# Fitting an antibody to an acidic face of a YdhG-like protein

An acidic protein surface poses a chemical problem: carboxylates are comfortable in water, and a binder that covers them must offer something in return. On our target, a YdhG-like domain-containing protein from Micrococcales, the site mixes aspartates and glutamates with small helical residues such as alanine and glycine. The binder is an antibody Fv. Everything said here about structures and binding comes from computational prediction, not measurement.

Target sequence: MASTPVTTYVAGLAPPLREVAERLVEILDAGLEGRDGVMWHGHPVWMDGKTPVAGFKAYSAYVTLMLWQGQRIDDATGRLAGSGSAQMASTKIATVDDIGEATISGWLQAVDDLPAA

Starting design: VH: EVQLQESGPSLVKPSQTLSLTCSVTGDSVTSYKWSWIRKFPGNKLEYMGYINHKGETEYHPSLKSRISITRDTSKNQYYLQLNSVTTEDTATYYCASLRRGVWGAGTTVTVSS VL: DIVLTQSPATLSVTPGDSVSLSCRASQSVNALLHWYQQKSHESPRLLIKYASIRVSGIPSRFSGSGSGTDFTLSINSVETEDFGMYFCQQMKKNPYTFGGGTKLEIK

The predicted pose of the binder on its target:
């Protein structure tokens, strides 16, 4: 469940990015049942204890959705790109129509099911 | 390639405990969420609960007082126990990995005196 | 509990007909809605996951649509192998629930 600081962050965004972020909060809350959405390093992140699972950050023209283990799941759409670390993947979302709720829901369930280390 | 197979009694008397085993091959029982589902006469499906990769369980609230789902990682199996059964517990019982869409063949359990 | 109401209860058709099966949720399940087929004496077969994603190996005549509370499974040009029961299932909130099913039968 997204915390109040997360909803405050989202409310401060300008359209169309606010609407994208509002939809992403709903999708992340539903897809990562039992995870808390908190502000972490200046943007929303859904955590498993101390471990980040998924999150997003708004930029001037898009919102980046990040999956900390996104390179360890199958992505038939090709929308996830490797970024930063060897396991992280991300995608850029400029409008609500770019979201693809079914696809993102599948990614979230896949990373949530990854075996414990 | 993941395969699930239920085993256990086909007949259980009222007030007894129904105990079923799901044998998992092709993957570890410590991966994913592993579920029990039952189908009543008349084709009504009921999700009963799961055990996840950390060994945590979540149950249907109506069953919570009498259900237990456990696992044995050395045998790669997980289990259903349902206490105090009545004839209304007569059903076909399935084990499943719902995210993968993989189900066992099902085992029919009749509760009758 | 989130109640899933499927309609119609029975759908009688001739092979080659196209059909739509409805599933309505009592509250939003977002896209966490899945469709199963179950034929006599078989275990359920997952057709569509997350409302609209066809599972690998499922024929392209099956498609799903919807989000929130209203969902549709479509079968374009029904084949004889398609007759049987169809169930929707939500996985948003415990207890996960199934719809009552639609029986697709030959006219």
């Amino acid at each position: 469940m997204a915390s109040t600081p997360v909803t405050t962050y989202v409310a401060g965004l300008a359209p169309p990015l606010r609407e994208v972020a509002e939809r992403l909060v709903e999708i992340l809350d539903a897809g990562l049942e039992g995870r808390d959405g908190v502000m972490w390093h200046g943007h929303p992140v859904w955590m498993d204890g101390k471990t980040p699972v998924a999150g997003f950050k708004a930029y001037s023209a898009y919102v980046t959705l990040m999956l900390w283990q996104g390179q360890r799941i199958d992505d038939a759409t090709g929308r996830l790109a490797g970024s930063g670390s060897a396991q992280m993947a991300s995608t850029k979302i400029a409008t609500v129509d770019d979201i693809g709720e079914a696809t993102i829901s599948g990614w979230l369930q896949a990373v949530d099911d990854l075996p414990a280390a | 390639e993941v395969q699930l197979q239920e085993s256990g009694p086909s007949l259980v008397k009222p007030s007894q405990t129904l105990s079923l085993t799901c044998s998992v091959t092709g993957d570890s029982v410590t991966s994913y969420k592993w579920s029990w589902i039952r189908k009543f006469p008349g084709n009504k499906l009921e999700y009963m609960g799961y055990i996840n990769h950390k060994g945590e369980t979540e149950y249907h609230p109506s069953l919570k007082s009498r259900i237990s789902i456990t696992r044995d990682t050395s045998k790669n199996q997980y289990y259903l126990q349902l206490n105090s059964v009545t004839t209304e517990d007569t059903a076909t019982y399935y084990c499943a990995s719902l995210r993968r869409g993989v189900w066992g063949a099902g085992t029919t359990v009749t509760v009758s005196s | 509990d989130i109640v899933l109401t499927q309609s119609p209860a029975t759908l009688s058709v001739t092979p080659g007909d196209s059909v739509s099966l409805s599933c309505r949720a009592s509250q939003s399940v977002n896209a966490l809605l899945h469709w199963y087929q179950q034929k006599s004496h078989e275990s359920p077969r997952l057709l569509i996951k997350y409302a609209s994603i066809r599972v690998s190996g499922i024929p392209s005549r099956f498609s799903g649509s919807g989000s929130g509370t209203d969902f549709t499974l479509s079968i374009n040009s029904v084949e004889t192998e398609d007759f049987g029961m169809y169930f929707c299932q939500q996985m948003k909130k415990n207890p996960y629930t199934f719809g009552g099913g639609t029986k697709l039968e030959i006219k």

Binder residues are labelled HC (heavy chain) or LC (light chain), and residues without a chain label belong to the target. Numbering runs sequentially along each chain. Each round makes one substitution in the best design so far.

## Round 1: LC Ile53Ser

Compared with the starting design, LC Ile53Ser is predicted to reduce affinity sharply. In CDR-L2, the isoleucine rests against Ala102 on a target helix. With serine, the binder has no reliable modelled placement. A small, polar side chain probably cannot replace that hydrophobic contact.

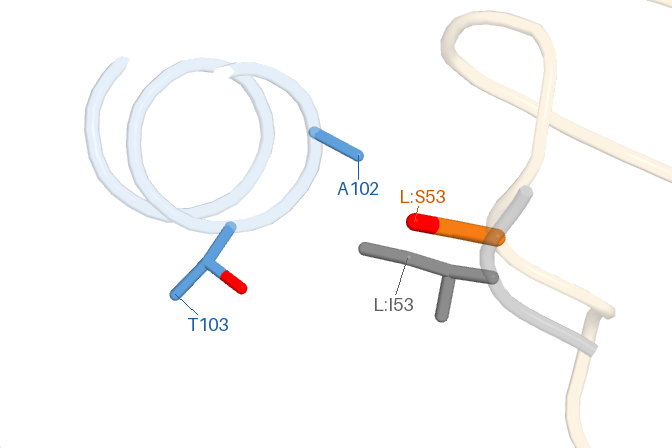
LC Ile53Ser beside target Ala102 and Thr103, with the old side chain in gray, the new one in orange and target residues in blue. Only one of the repeated predictions is pictured each time, with dashes for its possible hydrogen bonds; the text counts only contacts that most of the models share.

## Round 2: HC Arg99His

The HC Arg99His variant is predicted to be a much weaker binder. This CDR-H3 arginine lies against Gln109 and Asp113, forming a salt bridge with the latter. Histidine touches and hydrogen-bonds to both, but the bridge is gone, as is the backbone hydrogen bond from LC Ala31 to Glu101. A new bridge from HC Lys33 to Asp112 does not make up the difference. A mostly neutral ring seems a poor replacement for a full positive charge here.

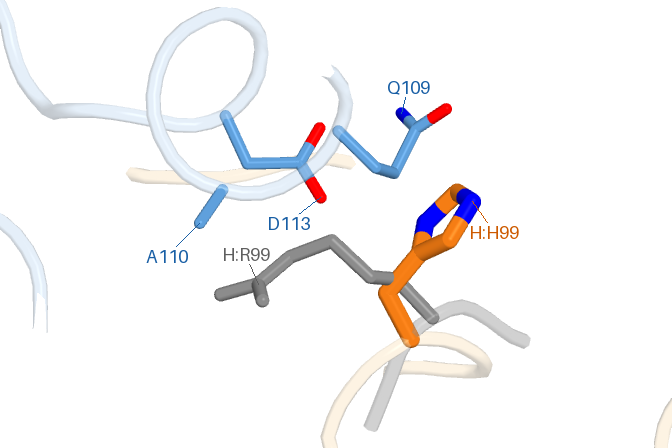
HC Arg99His with target Gln109, Ala110 and Asp113.

## Round 3: LC Ser52Pro

With LC Ser52Pro, predicted binding stays about where it was. The CDR-L2 serine only grazes Ala102, whereas proline sits against it, and HC Lys33 gains a salt bridge to Asp112. However, LC Ala31 and LC Ser67 lose their hydrogen bonds to Glu101. Gains and losses may cancel, and the starting design stays in place.

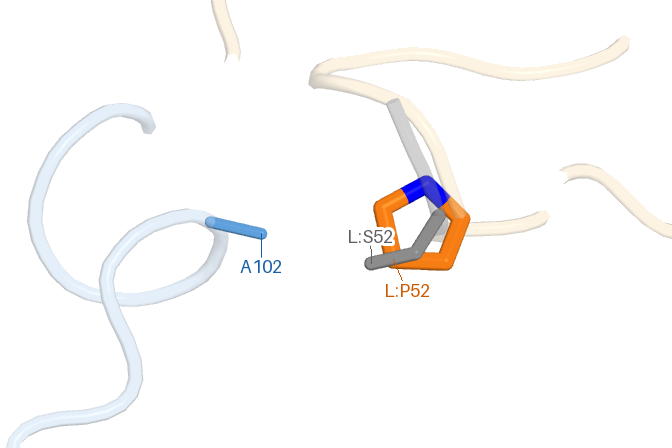
LC Ser52Pro next to target Ala102.

## Round 4: LC Tyr50Val

LC Tyr50Val badly hurts predicted binding. The CDR-L2 tyrosine lies along a target helix, covering Ala102, Ser105, Gly106 and Gln109. The valine variant cannot be positioned with confidence. Glycine leaves a helix surface open to a flat ring, and valine is probably too short to cover that stretch.

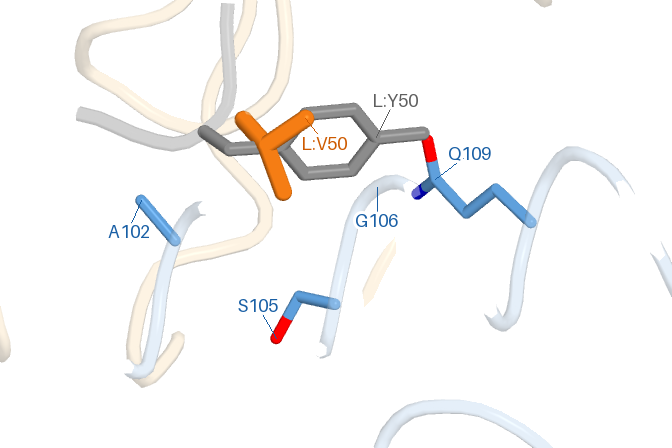
LC Tyr50Val with target Ala102, Ser105, Gly106 and Gln109.

## Round 5: LC Leu32Val

Modelling suggests that with LC Leu32Val the binder loses much of its affinity. The CDR-L1 leucine contacts Ala30 on another target helix, and with valine no dependable arrangement of the complex emerges. Both side chains are hydrophobic, so the likely problem is shape: valine is shorter and branches closer to the backbone.

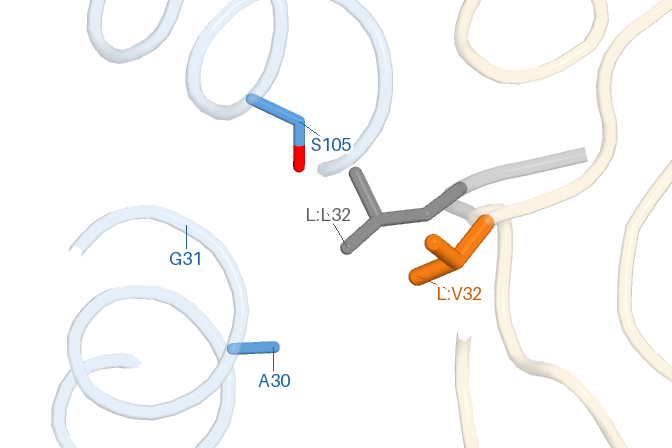
LC Leu32Val with target Ala30, Gly31 and Ser105.

## Round 6: HC Lys33Asn

Introduced into the binder, HC Lys33Asn lowers predicted affinity. The CDR-H1 lysine brushes Asp112 and Asp113, while asparagine only skims Asp113. The hydrogen bond from LC Tyr96 to Glu33 also disappears. Even without a salt bridge, the lysine's charge may help, since electrostatic attraction extends beyond direct contact.

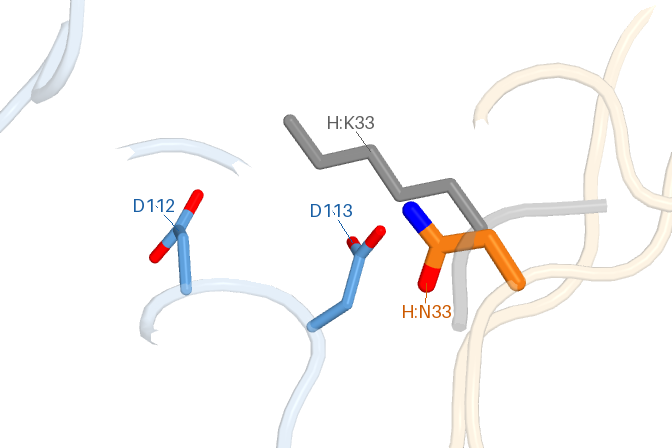
HC Lys33Asn near target Asp112 and Asp113.

## Round 7: LC Ser52Glu

LC Ser52Glu is predicted to enhance affinity, and it is carried forward. Glutamate settles against Ala102, which serine hardly reaches, and a close approach of like charges between HC Lys54 and Arg35 disappears. Proline also contacts Ala102, but glutamate does so without giving up the hydrogen bonds to Glu101, which may be the difference. No salt bridge explains the gain.

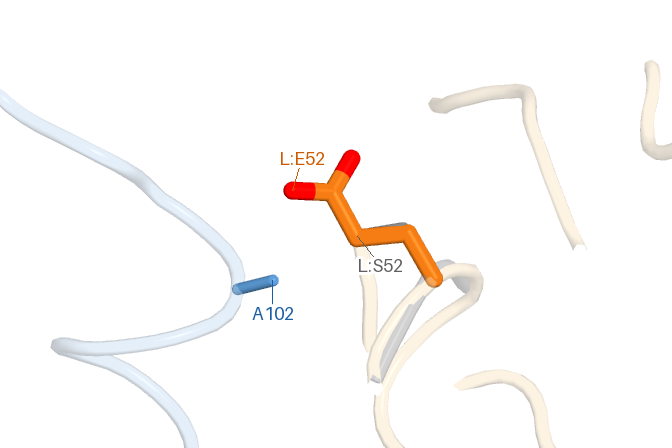
LC Ser52Glu next to target Ala102.

## Round 8: LC Ile53Thr

The LC Ile53Thr variant is predicted to bind far more weakly than the best design so far. Isoleucine's contact with Ala102 is lost, and threonine finds no consistent partner. Threonine keeps the branched shape but is shorter and more polar. Together with the serine result, this suggests that the position needs nonpolar bulk.

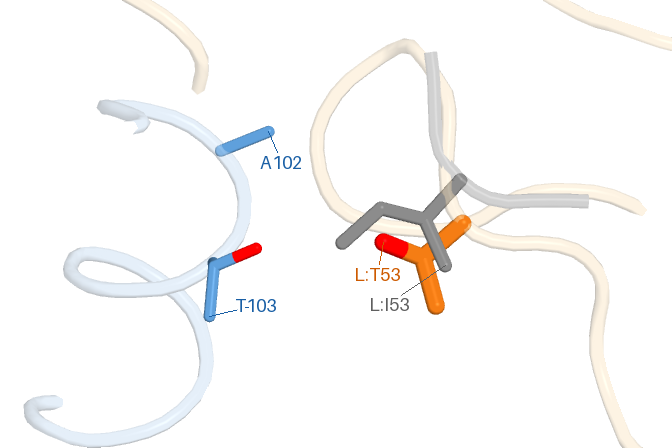
LC Ile53Thr beside target Ala102 and Thr103.

## Round 9: HC Lys33Arg

With HC Lys33Arg, predicted binding goes up, so this variant becomes the best design so far. Where lysine makes only glancing contact, arginine forms salt bridges with Asp112 and Asp113 and lies against the latter. The charge is unchanged, but the longer side chain and broad guanidinium group probably engage neighbouring carboxylates better. The gain comes despite HC Lys54 moving close to Arg35 again.

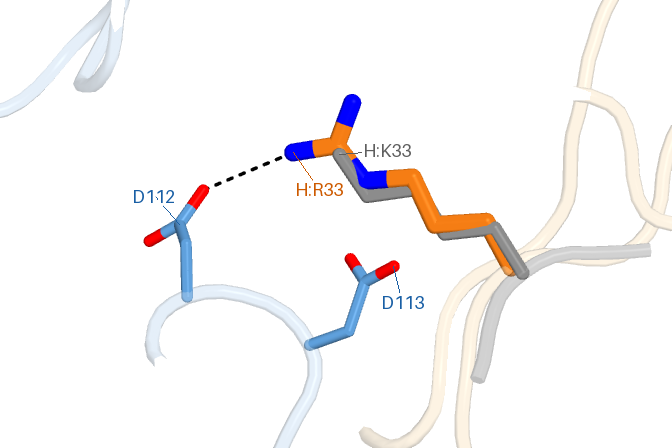
HC Lys33Arg with target Asp112 and Asp113.

## Round 10: HC Ser31Asn

HC Ser31Asn neither helps nor hurts predicted binding, and it is not kept. This CDR-H1 serine just reaches Pro115 in a target loop, and asparagine makes fuller contact. A polar amide may gain little from touching a proline ring.

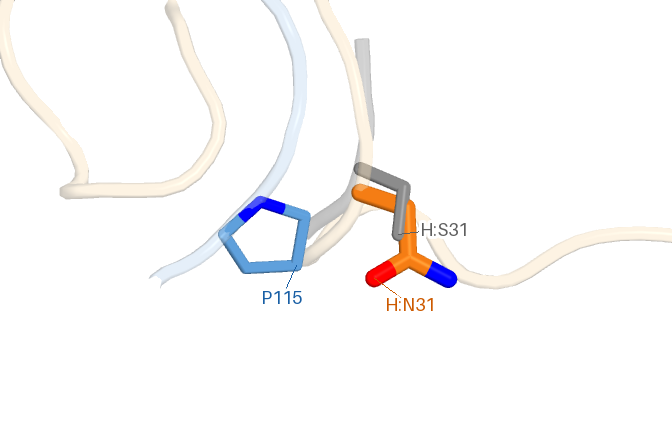
HC Ser31Asn near target Pro115.

## Round 11: LC Asn30His

Modelling suggests that the binder retains its affinity with LC Asn30His. Both side chains rest on Ala30 from CDR-L1, and histidine adds no new interaction. The contact appears to accept either an amide or a small ring, and the asparagine stays.

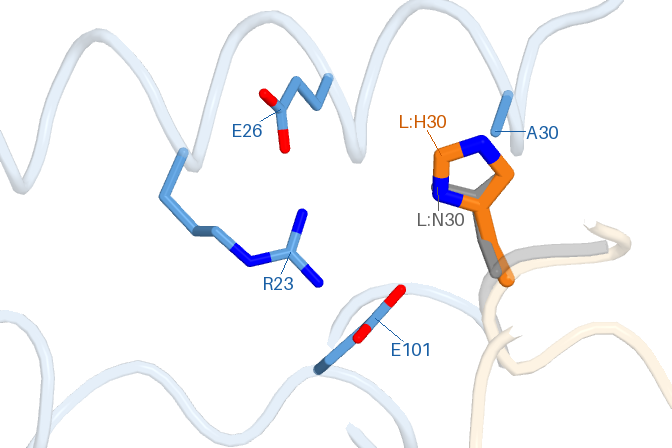
LC Asn30His with target Arg23, Glu26, Ala30 and Glu101.

## Round 12: LC Tyr96His

LC Tyr96His leaves predicted affinity essentially unchanged, and it is not adopted. The CDR-L3 tyrosine hydrogen-bonds to Glu33 in a target loop, whereas histidine makes no lasting contact. That bond seems to contribute little, perhaps because water can satisfy the glutamate about as well.

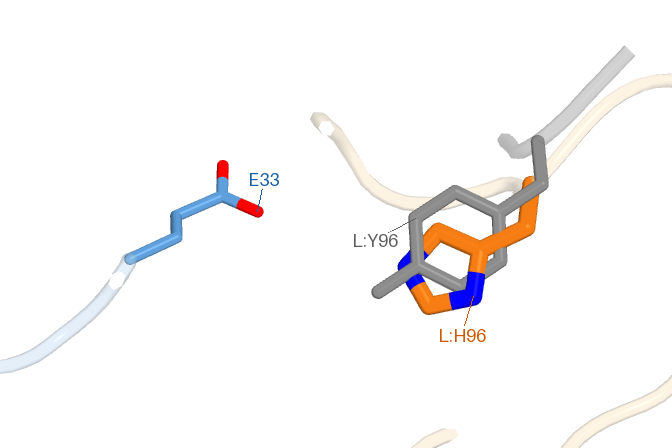
LC Tyr96His near target Glu33.

## Round 13: HC Arg33Ser

Compared with the best design so far, HC Arg33Ser is predicted to reduce affinity greatly. Serine has neither the reach nor the charge for arginine's salt bridges to Asp112 and Asp113, and the modelled placement of the binder becomes uncertain. As with asparagine, removing the positive charge here appears costly.

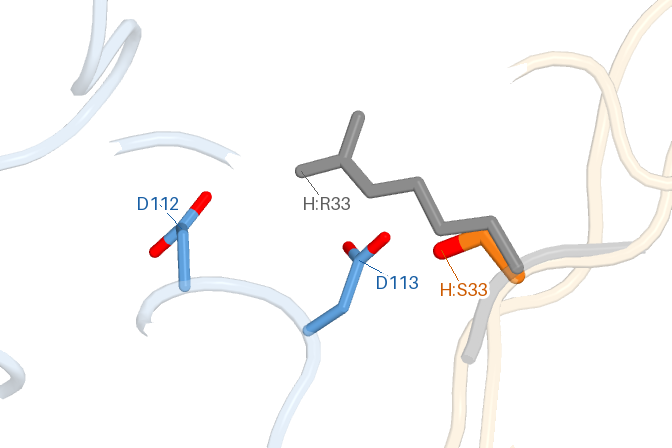
HC Arg33Ser laid onto the earlier design's pose, with target Asp112 and Asp113.

## Round 14: HC Arg33Asp

The HC Arg33Asp variant is predicted to be a far weaker binder. It puts a carboxylate where arginine pairs with Asp112 and Asp113, and it yields no trustworthy binding geometry. Repulsion is plausible, but the serine result suggests that losing the arginine is enough to cause a large drop.

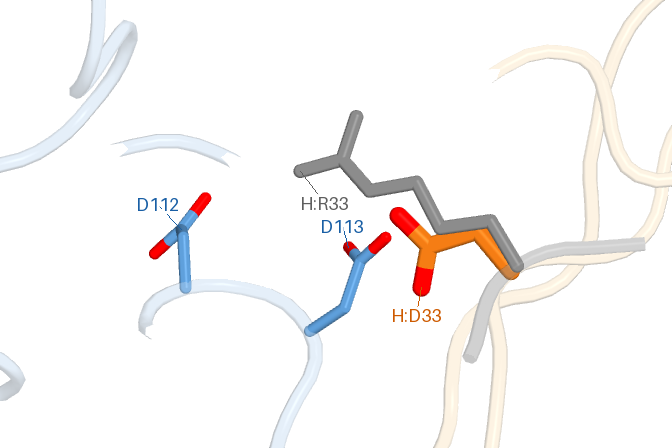
HC Arg33Asp laid onto the earlier design's pose, with target Asp112 and Asp113.

## Round 15: LC Tyr50Gln

With LC Tyr50Gln, predicted binding falls steeply. In the best design so far, the tyrosine covers Ala102, Ser105, Gly106 and Gln109 and also hydrogen-bonds to Gln109. Glutamine keeps the hydrogen bond and the other contacts, but no longer lies against Gln109. That small difference hardly explains so large a drop. Taken with valine, it suggests that the broad, rigid aromatic face matters.

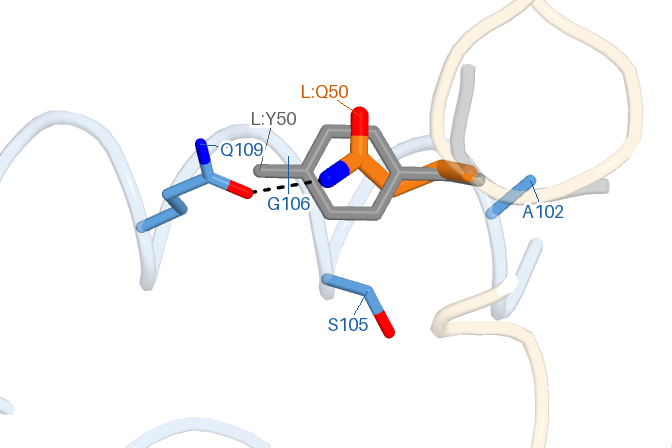
LC Tyr50Gln with target Ala102, Ser105, Gly106 and Gln109.

## Round 16: LC Asn94Thr

LC Asn94Thr helps predicted binding and is carried forward. The CDR-L3 asparagine scarcely meets Glu33, while threonine nestles against it and hydrogen-bonds through both side chain and backbone. LC Met91 gains a backbone hydrogen bond to Gln109, and the like charges of HC Glu58 and Glu33 are no longer close. LC Tyr96 loses its bond to Glu33, which round 12 suggests is dispensable. Threonine's hydroxyl and the neighbouring backbone probably offer the carboxylate a better-fitting site.

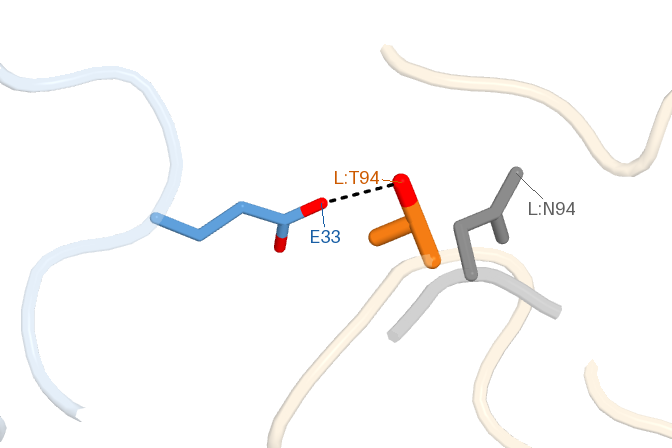
LC Asn94Thr with target Glu33.

## Round 17: HC Thr30Val

Modelling suggests that the binder keeps about the same affinity with HC Thr30Val. At this CDR-H1 position, both residues are only marginally in contact with Pro115. Exchanging a hydroxyl for a methyl probably matters little at the rim of the interface, and the threonine remains.

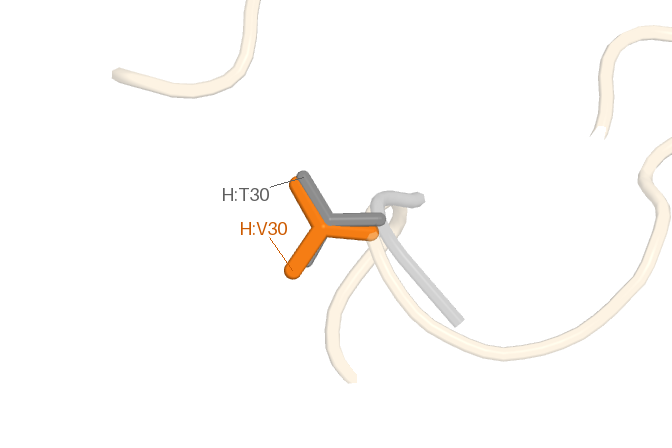
HC Thr30Val, with no target residue close enough to be drawn.

## Round 18: LC Leu32His

Introduced into the binder, LC Leu32His severely compromises predicted affinity. Leucine at this stage sits on both Ala30 and Gly31, whereas histidine leaves them and contacts Gln109. Across the interface, HC Arg33 loses its contact and salt bridge with Asp113, and HC Tyr32 loses touch with Leu114. A poor local fit may shift the whole binder. With valine also unfavourable, the position seems to need leucine's particular shape.

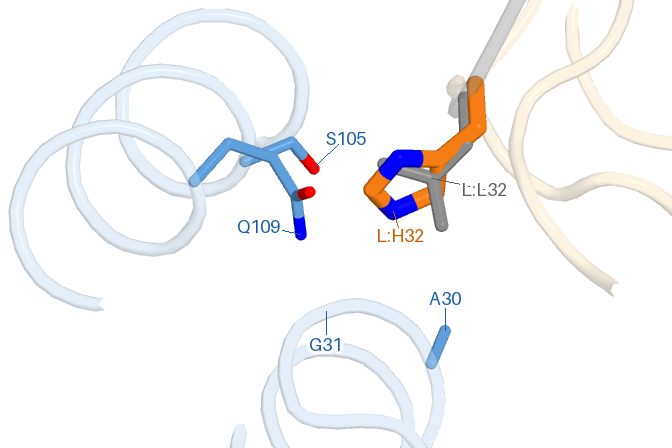
LC Leu32His with target Ala30, Gly31, Ser105 and Gln109.

## The resulting design

The best design overall is the one from round 16, which combines LC Ser52Glu, HC Lys33Arg and LC Asn94Thr. It is predicted to bind far better than the starting design, and its interface is modelled with confidence.

Final design: VH: EVQLQESGPSLVKPSQTLSLTCSVTGDSVTSYRWSWIRKFPGNKLEYMGYINHKGETEYHPSLKSRISITRDTSKNQYYLQLNSVTTEDTATYYCASLRRGVWGAGTTVTVSS VL: DIVLTQSPATLSVTPGDSVSLSCRASQSVNALLHWYQQKSHESPRLLIKYAEIRVSGIPSRFSGSGSGTDFTLSINSVETEDFGMYFCQQMKKTPYTFGGGTKLEIK

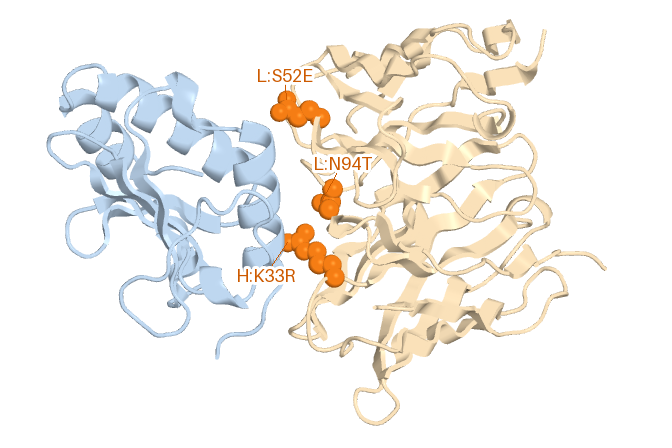
The whole final complex, with the target in pale blue, the binder in pale orange and the side chains that differ from the start as orange spheres.

## What this target wants from a binder

The predictions favour positive charge with long reach opposite Asp112 and Asp113. HC Arg33 and HC Arg99 each form salt bridges with both in the final model. Lysine does less well at HC position 33, and neutral or acidic residues there, or histidine at HC position 99, are best avoided.

On the small helical residues, the predictions favour closely fitted nonpolar surface: the aromatic ring of LC Tyr50 along the helix from Ala102 to Gln109, LC Ile53 on Ala102, and LC Leu32 on Ala30 and Gly31. Every smaller or more polar replacement tried at these positions causes a large predicted loss.

Nearby, the models prefer glutamate at LC position 52, against Ala102, and threonine at LC position 94, hydrogen-bonding to Glu33. HC positions 30 and 31 and LC positions 30 and 96 tolerate the substitutions tried, without predicted benefit. An extra contact alone is therefore no guarantee of a gain: the predictions favour keeping the arginines and the hydrophobic contacts intact while improving the fit around them.